The target was a cyanovirin-N homolog from Tuber borchii: MSYADSSRNAVLTNGGRTLRAECRNADGNWVTSELDLDTCIGNPNGFLGWGMQNFSHSSEDIKLEEGGRKLTCRPKTVDGGFRERQGIDLNRIQNVNGRLVFQ

The starting binder was a nanobody, numbered sequentially along its chain: EVQLVESGGGLVQPGGSLRLSCAASGFTFSEAIMSWVRQAPGKGLEWVATIEWDGSKTDYVDSVKGRFTISRDNAKKSLYLQMNSLRAEDTAVYYCAANARDYGGSDYYTYYRGQGTLVTVSS

The two are predicted to dock like this:
């Protein structure tokens, strides 16, 4: 289950830290919603993980892929080097009545 | 499907030791970066340790350095955390986490996390 099942036109803004999409609400209307992914995704050591923070502060080349279902980037390790491209499935982001929420 | 199953949690007195295990399936374990993360009551997730796919490099959060040892056995598809000199602040649910390619042939590593095992350090 993903926000992408009921949302369209997903893009990244603010250098890749913000997810923006048109989300279908309970009334059937499309509502633009944003979620700051730095509130729910981190980069602890060259990989992306849920329930952490500020992944964008140590990641390069942040992209949205697979129709908005995956976030990818080149994250920095604790040693300061960049790891090859890593991804995270955005299946913890839901469309709740037109709002993107981390659940 | 990817599965990560933690075990070895329990109640222990301060200064004691525990060894956590994580059994993995549904991905090529020997290509995965493996980590332990934990969540103390009422707090957010905290990264604890990471081990590279071949075991050649380990990294730890400062608060556990010298007390915890992450290890892996690729033949058994298992991840371990040896926790020594435990303190009350180590009380948390401990989760096994993997960054792995699933069998579907993804071009990217994807984050997976288990359901956790509770460690309680109390007098």
């Amino acid at each position: 289950m993903s926000y992408a099942d009921s949302s369209r036109n997903a893009v990244l803004t603010n250098g890749g830290r913000t997810l923006r999409a048109e989300c279908r609400n309970a009334d059937g209307n499309w509502v633009t919603s944003e979620l700051d992914l730095d509130t729910c995704i981190g980069n602890p050591n060259g990989f992306l993980g849920w329930g952490m923070q500020n992944f964008s502060h140590s990641s390069e080349d942040i992209k949205l892929e697979e129709g908005g279902r995956k976030l990818t980037c080149r994250p920095k390790t604790v040693d300061g080097g960049f790891r090859e491209r890593q991804g995270i499935d955005l299946n913890r982001i839901q469309n709740v009545n037109g709002r993107l929420v981390f659940q | 499907e990817v599965q990560l199953v933690e075990s070895g949690g329990g109640l222990v007195q301060p200064g004691g030791s525990l060894r956590l295990s994580c059994a993995a399936s549904g991905f090529t374990f020997s290509e995965a970066i493996m980590s332990w993360v934990r969540q103390a009551p009422g707090k957010g997730l905290e990264w604890v340790a990471t081990i590279e796919w071949d075991g050649s490099k380990t990294d730890y959060v400062d608060s556990v350095k010298g007390r915890f040892t992450i290890s892996r056995d690729n033949a058994k598809k298992s991840l371990y955390l040896q926790m020594n000199s435990l303190r009350a602040e180590d009380t948390a649910v401990y989760y096994c986490a993997a960054n792995a390619r699933d069998y579907g042939g993804s071009d990217y590593y994807t984050y997976y996390r288990g359901q956790g095992t509770l460690v309680t350090v109390s007098s």

All binding outcomes here rest on computed assessments of predicted structures, and neither was measured.

## Trial 1: S35I/K57N/Y108D

With S35I/K57N/Y108D, the predicted complex seemed far more loosely bound. In the starting binder, Ser35 lay against target Phe47, Lys57 formed a salt bridge with target Asp79, and CDR3's Tyr108 hydrogen-bonded to target Glu65. The mutant could not be placed reliably. An aspartate near that glutamate may have been repelled, but no mutation was tested alone. The starting design remained the parent, the best binder so far.

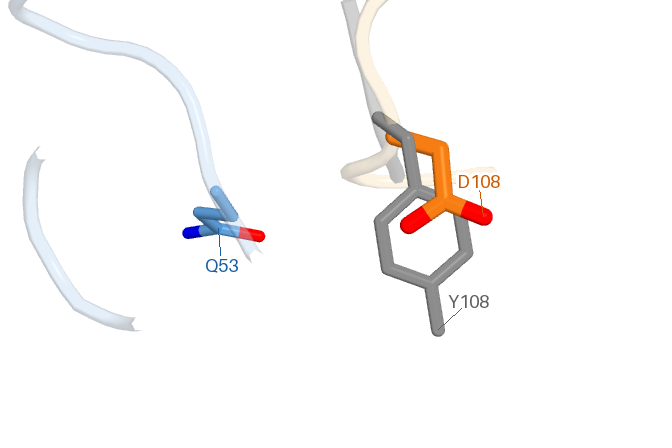
Y108D is shown with the old binder overlaid on the new pose, the old side chain in gray, the new in orange and target Gln53 in blue. In every panel, a dashed line is a polar contact in that particular model; the text goes by what most predictions agree on, which may be fewer bonds.

## Trial 2: S56D/S106G/Y108G

With S56D/S106G/Y108G in place, the binder was predicted to fall far short of the parent, and its pose was uncertain. Binder Ser56 had no stable contact to lose, but the glycines removed a hydroxyl bonded to target Lys70 and a ring resting on target Glu65, Thr72 and Arg85. They may also have made CDR3 too flexible.

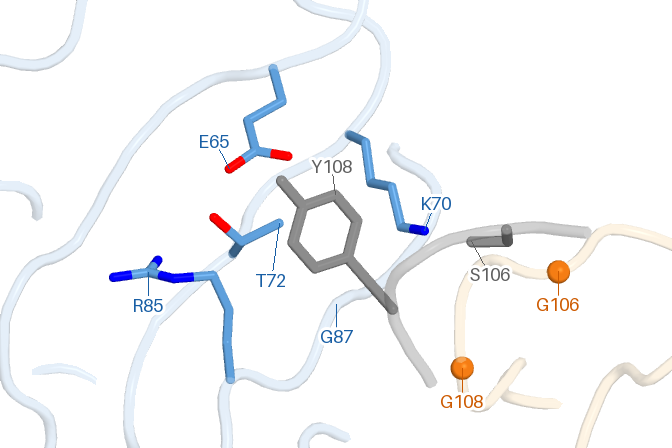
Y108G and S106G are shown with target Glu65, Lys70, Thr72 and Arg85.

## Trial 3: Y109N

Following Y109N, the complex showed improved predicted binding. This CDR3 position gave up its packing against target Glu84 and Gln86 but kept its backbone hydrogen bond to target Gly87. Binder Tyr108 now reached target Gln86, so the smaller neighbor may have let the loop settle better. This design became the parent.

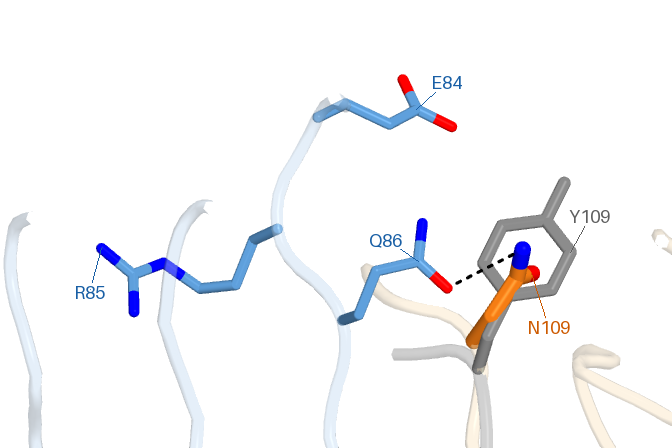
Y109N is shown with target Glu84, Arg85 and Gln86.

## Trial 4: Y111F

With Y111F, the modelled complex seemed much more loosely bound. CDR3's Tyr111 had touched target Phe47, Leu48, Gly49 and Ile88 and made a backbone bond to target Gly87. Phenylalanine retained only Leu48 and Gly49, and binder Ile33 left target Arg83. Removing the hydroxyl apparently shifted the wider fit.

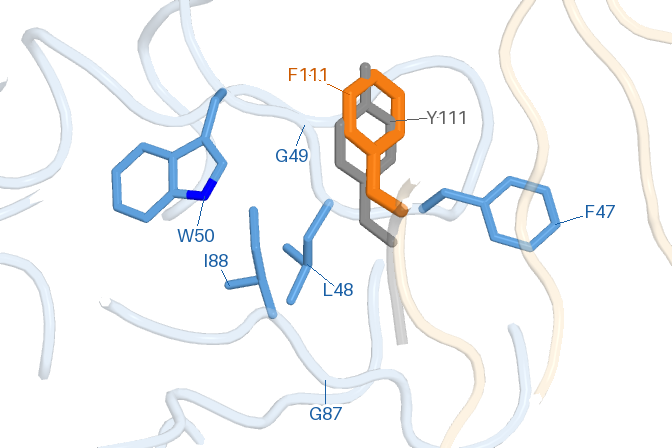
Y111F is shown with target Phe47 through Trp50, Gly87 and Ile88.

## Trial 5: T110N

With T110N in place, the binder was predicted to underperform the parent. CDR3's Thr110 had only grazed the target, whereas asparagine hydrogen-bonded to target Lys70. However, binder Tyr108 lost target Gln86, and binder Asp102 approached the like-charged target Asp89. These costs may have outweighed the new bond.

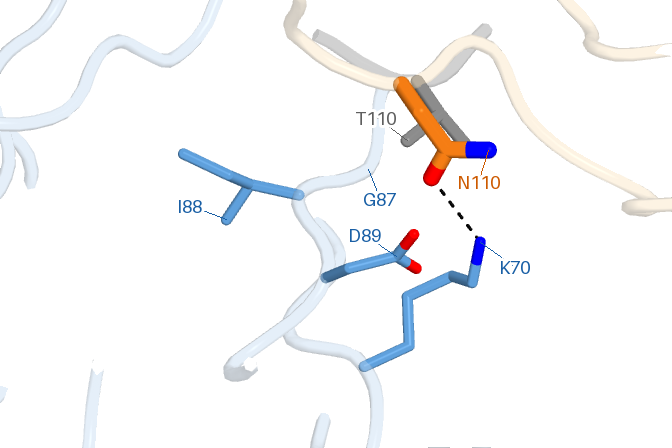
T110N is shown with target Lys70 and Gly87 through Asp89.

## Trial 6: N109K

Following N109K, predicted binding was essentially unchanged. Lysine kept the backbone bond to target Gly87 and added a salt bridge to target Glu84, while binder Asp102 paired with target Lys70. Such pairs may barely repay the cost of shedding water. The parent kept Asn109.

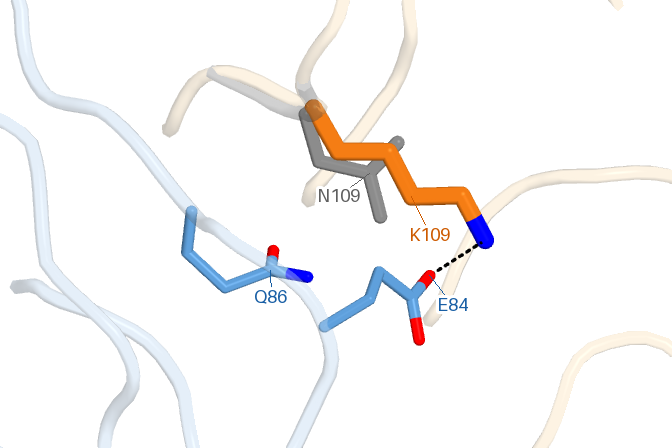
N109K is shown with target Glu84 and Gln86.

## Trial 7: N99Y/T110N/Y111F

With N99Y/T110N/Y111F, the modelled complex was probably more loosely bound. In CDR3, Tyr99 reached target Pro44 as well as Phe47, Asn110 bonded to target Lys70, and Phe111 lay against target Gly49 and Trp50. Binder residues 109 and 111 lost their backbone bonds to target Gly87, which may have offset the gains.

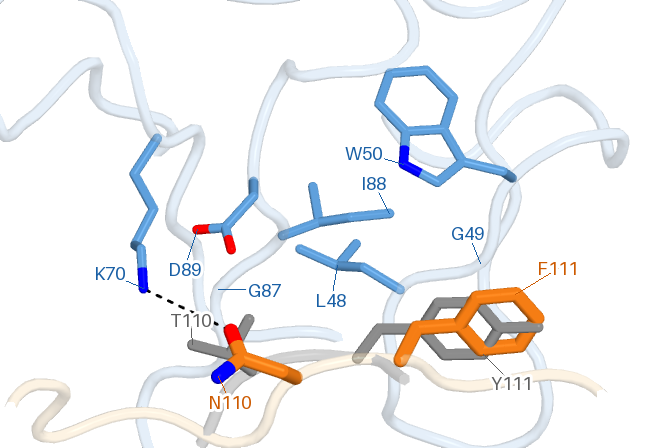
Y111F and T110N are shown with target Gly49, Trp50, Lys70 and Gly87.

## Trial 8: T50F/D59Y/N109L

With T50F/D59Y/N109L in place, the binder was predicted to trail the parent by a wide margin. In CDR2, Phe50 pressed against target Pro44, Asn45 and Phe47, where threonine had made little contact, and Tyr59 kept a hydrogen bond to target Asn45 but lost target Val78. Binder Leu109 met target Glu84 and Gln86. Framework contacts around target Pro44 and Met52 were rearranged, suggesting that the added bulk disturbed the binder's seating.

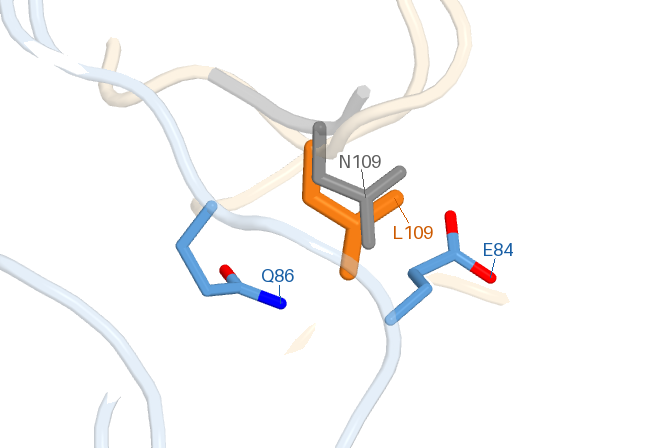
N109L is shown with target Glu84 and Gln86.

## Trial 9: R101Y/Y108G/N109Y

Following R101Y/Y108G/N109Y, predicted binding was severely impaired, and no dependable pose emerged. Binder Arg101 had lacked a regular partner, but Tyr108 had bonded to target Glu66 and spanned target Lys70, Thr72 and Arg85 through Gly87. Losing that ring was a plausible cause, though it was not isolated.

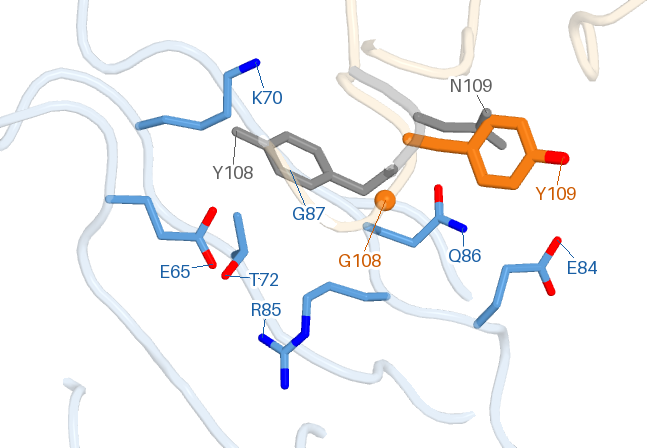
Y108G and N109Y are shown with target Lys70, Thr72 and Glu84 through Gly87.

## Trial 10: I33V/N109Y/Y111F

With I33V/N109Y/Y111F, the predicted complex seemed about as tightly bound as the parent's. CDR1's residue 33 switched from target Arg83 to Phe47, binder Tyr109 also met target Phe47, and binder Phe111 rested on target Gly49 and Trp50. Since Y111F alone had been very costly, its companions apparently compensated. The parent was retained.

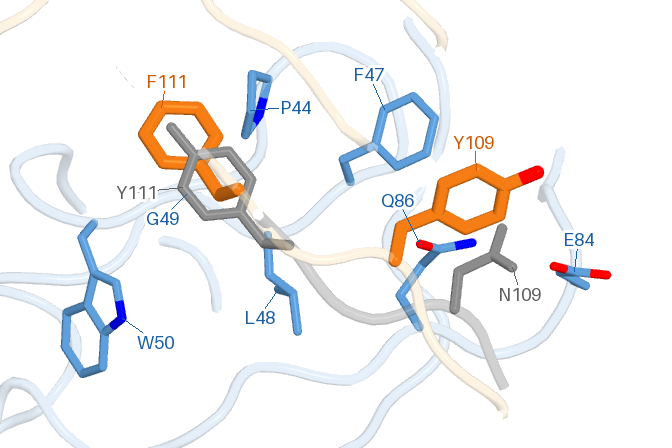
Y111F and N109Y are shown with target Phe47 through Trp50, Glu84 and Gln86.

## Trial 11: N109L

With N109L in place, the binder was expected to bind less well than the parent. Leucine added packing against target Glu84 and Gln86 and a backbone bond to target Arg85. Meanwhile, binder Asp107 neared target Glu65, and binder Asp59 lost target Val78. Together with the tyrosine and lysine results, this suggested that hydrophobic bulk suited the position less than a polar side chain did.

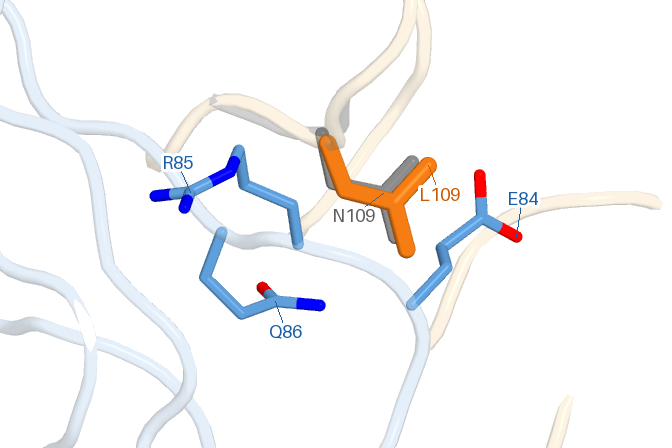
N109L is shown with target Glu84, Arg85 and Gln86.

## Trial 12: R101D/N109Y/T110K

Following R101D/N109Y/T110K, computed binding fell sharply, leaving the pose unresolved. The mutations reversed a CDR3 charge, undid Y109N and put lysine where threonine had brushed target Lys70 and Asp89. Repulsion was possible, but there were no reliable new contacts to explain the result.

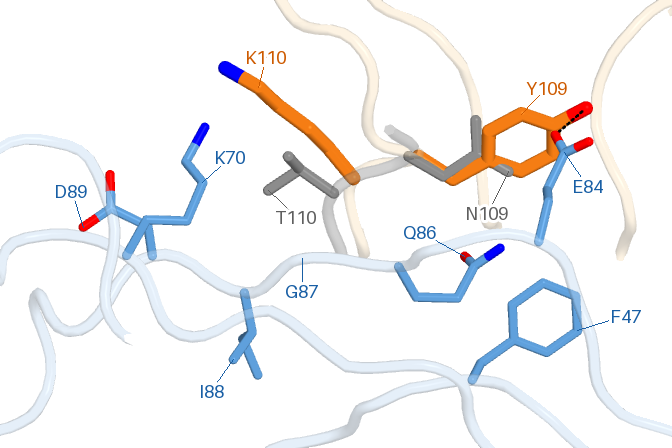
N109Y and T110K are shown with target Lys70, Glu84, Gln86 and Asp89.

## Trial 13: E52Y/Y108G/N109S

With E52Y/Y108G/N109S, the modelled complex seemed far more loosely bound. The binder lost both Glu52, CDR2's salt-bridge partner for target Arg83, and the Tyr108 ring, while serine shortened residue 109. As with the earlier combinations lacking that ring, no trustworthy placement was found, consistent with its serving as an anchor.

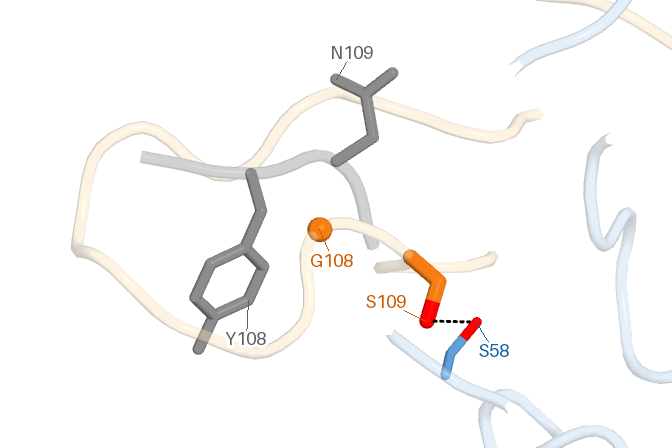
Y108G and N109S are shown with target Ser58, the old binder overlaid on the new pose.

## Trial 14: S106Y

With S106Y in place, the binder was predicted to underperform the parent. This CDR3 serine had only skimmed target Glu66 and Lys70; tyrosine packed against both and hydrogen-bonded to the glutamate. Yet framework Val37 and Leu45 lost their packing with target Met52 and Gly51, respectively. A closer fit in the loop may have pulled the framework away.

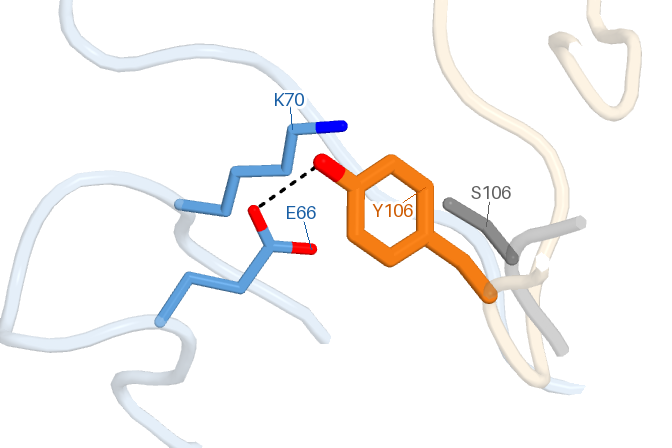
S106Y is shown with target Glu66 and Lys70.

## Trial 15: I33V/N99Y/Y111F

Following I33V/N99Y/Y111F, the complex showed improved predicted binding. Binder residue 33 moved from target Arg83 to Phe47, binder Tyr99 covered target Pro44 and Phe47, and binder Phe111 met target Gly49, Trp50 and Ile88. Valine and tyrosine plausibly took over the hydrophobic surface that residue 111 had left. All three mutations passed into the new parent.

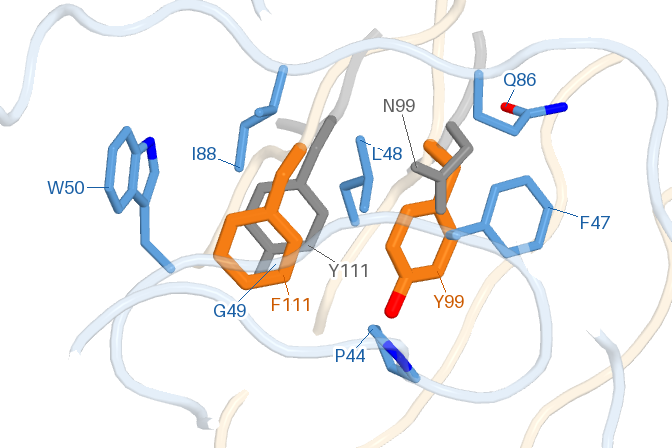
Y111F and N99Y are shown with target Pro44, Phe47, Trp50 and Ile88.

## Trial 16: T110N

With T110N, the predicted complex seemed more tightly bound. In this parent, Thr110 already hydrogen-bonded to the backbone of target Asp89. Asparagine kept that bond, added one to the aspartate's side chain and packed against it, while binder Ser106 gained a bond to target Glu66. The same mutation had hurt in trial 5, when it engaged target Lys70, so its value apparently depended on how the loop sat. This design became the parent.

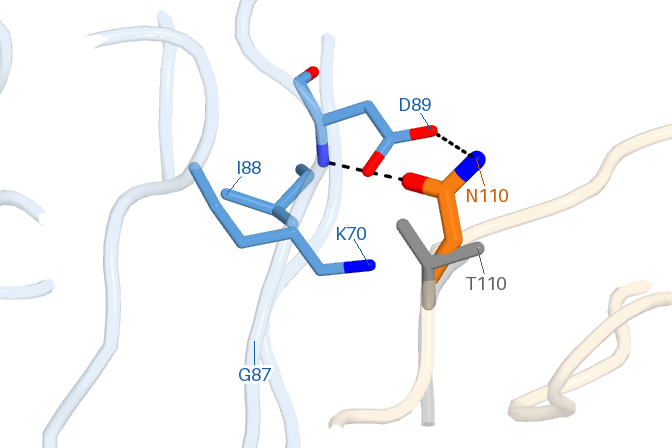
T110N is shown with target Lys70, Gly87, Ile88 and Asp89.

## Trial 17: Y99W/S106H/N109M

With Y99W/S106H/N109M in place, the binder probably trailed the parent in predicted binding. Its Trp99 preserved tyrosine's packing and bonded to the backbone of target Leu48. However, binder His106 lost serine's bonds to target Glu66 and Lys70, binder Met109 exchanged polar contacts for target Phe47, and binder Asn110 let go of target Asp89. The broken polar network may have cost more than the new contacts supplied.

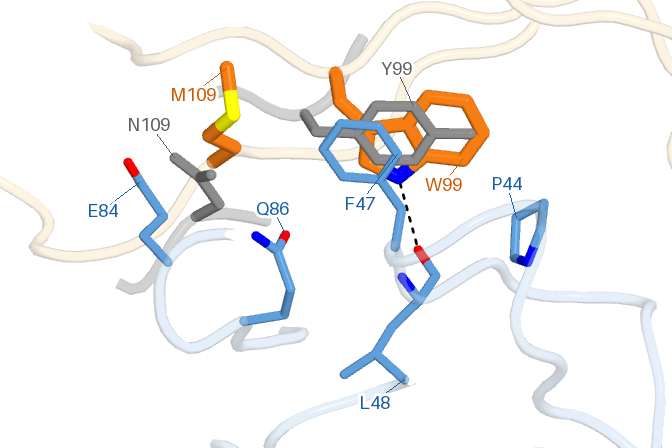
N109M and Y99W are shown with target Pro44, Phe47, Leu48 and Gln86.

## Trial 18: F111I

Following F111I, the complex showed impaired predicted binding. Phenylalanine had spanned target Leu48, Gly49, Trp50 and Ile88, whereas isoleucine reached only Ile88. Binder Tyr99 also lost target Pro44, and binder Ser106 lost its hydrogen bonds. The shorter, branched side chain seemed unable to replace a flat ring.

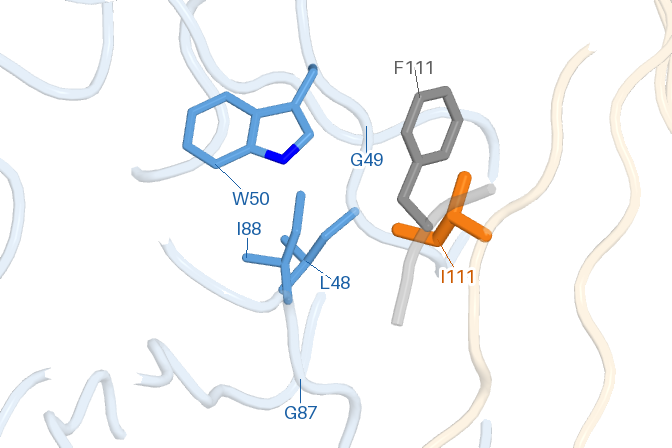
F111I is shown with target Leu48, Gly49, Trp50 and Ile88.

## What the predictions favored

The best design came from trial 16 and carried I33V/N99Y/Y109N/T110N/Y111F: EVQLVESGGGLVQPGGSLRLSCAASGFTFSEAVMSWVRQAPGKGLEWVATIEWDGSKTDYVDSVKGRFTISRDNAKKSLYLQMNSLRAEDTAVYYCAAYARDYGGSDYNNFYRGQGTLVTVSS

It was predicted to bind far better than the starting design, with a confidently modelled interface.

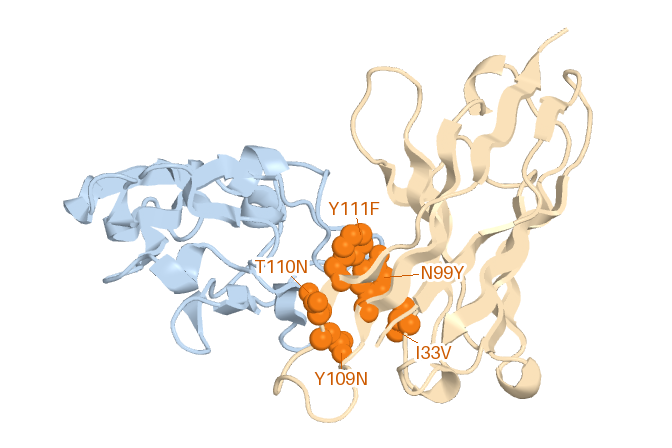
The final complex is shown with the target in pale blue, the binder in pale orange and the mutated side chains as orange spheres.

The predictions favored covering the target's hydrophobic patch, formed by Pro44, Phe47 through Trp50 and Ile88, with aromatic rings at binder positions 99 and 111 and a small valine at 33. That valine alone separated the best design from the mutant of trial 7. Phe111 was accommodated only alongside other mutations.

Along the target's charged strands, they favored tyrosine at binder position 108, surrounded by compact polar residues. Binder Ser106 bonded to target Glu66 and Lys70, Asn109 to target Lys70 and Gln86, and Asn110 to target Asp89. Binder Glu52 and Lys57 supplied salt bridges to target Arg83 and Asp79, and framework Val37, Leu45 and Trp47 supplied packing, although none of these five was tested alone.

The predictions argued against combinations that removed the binder's Tyr108, against losing the ring at 111, and against tyrosine at 106 or leucine at 109, where extra local contacts came with losses elsewhere in the interface.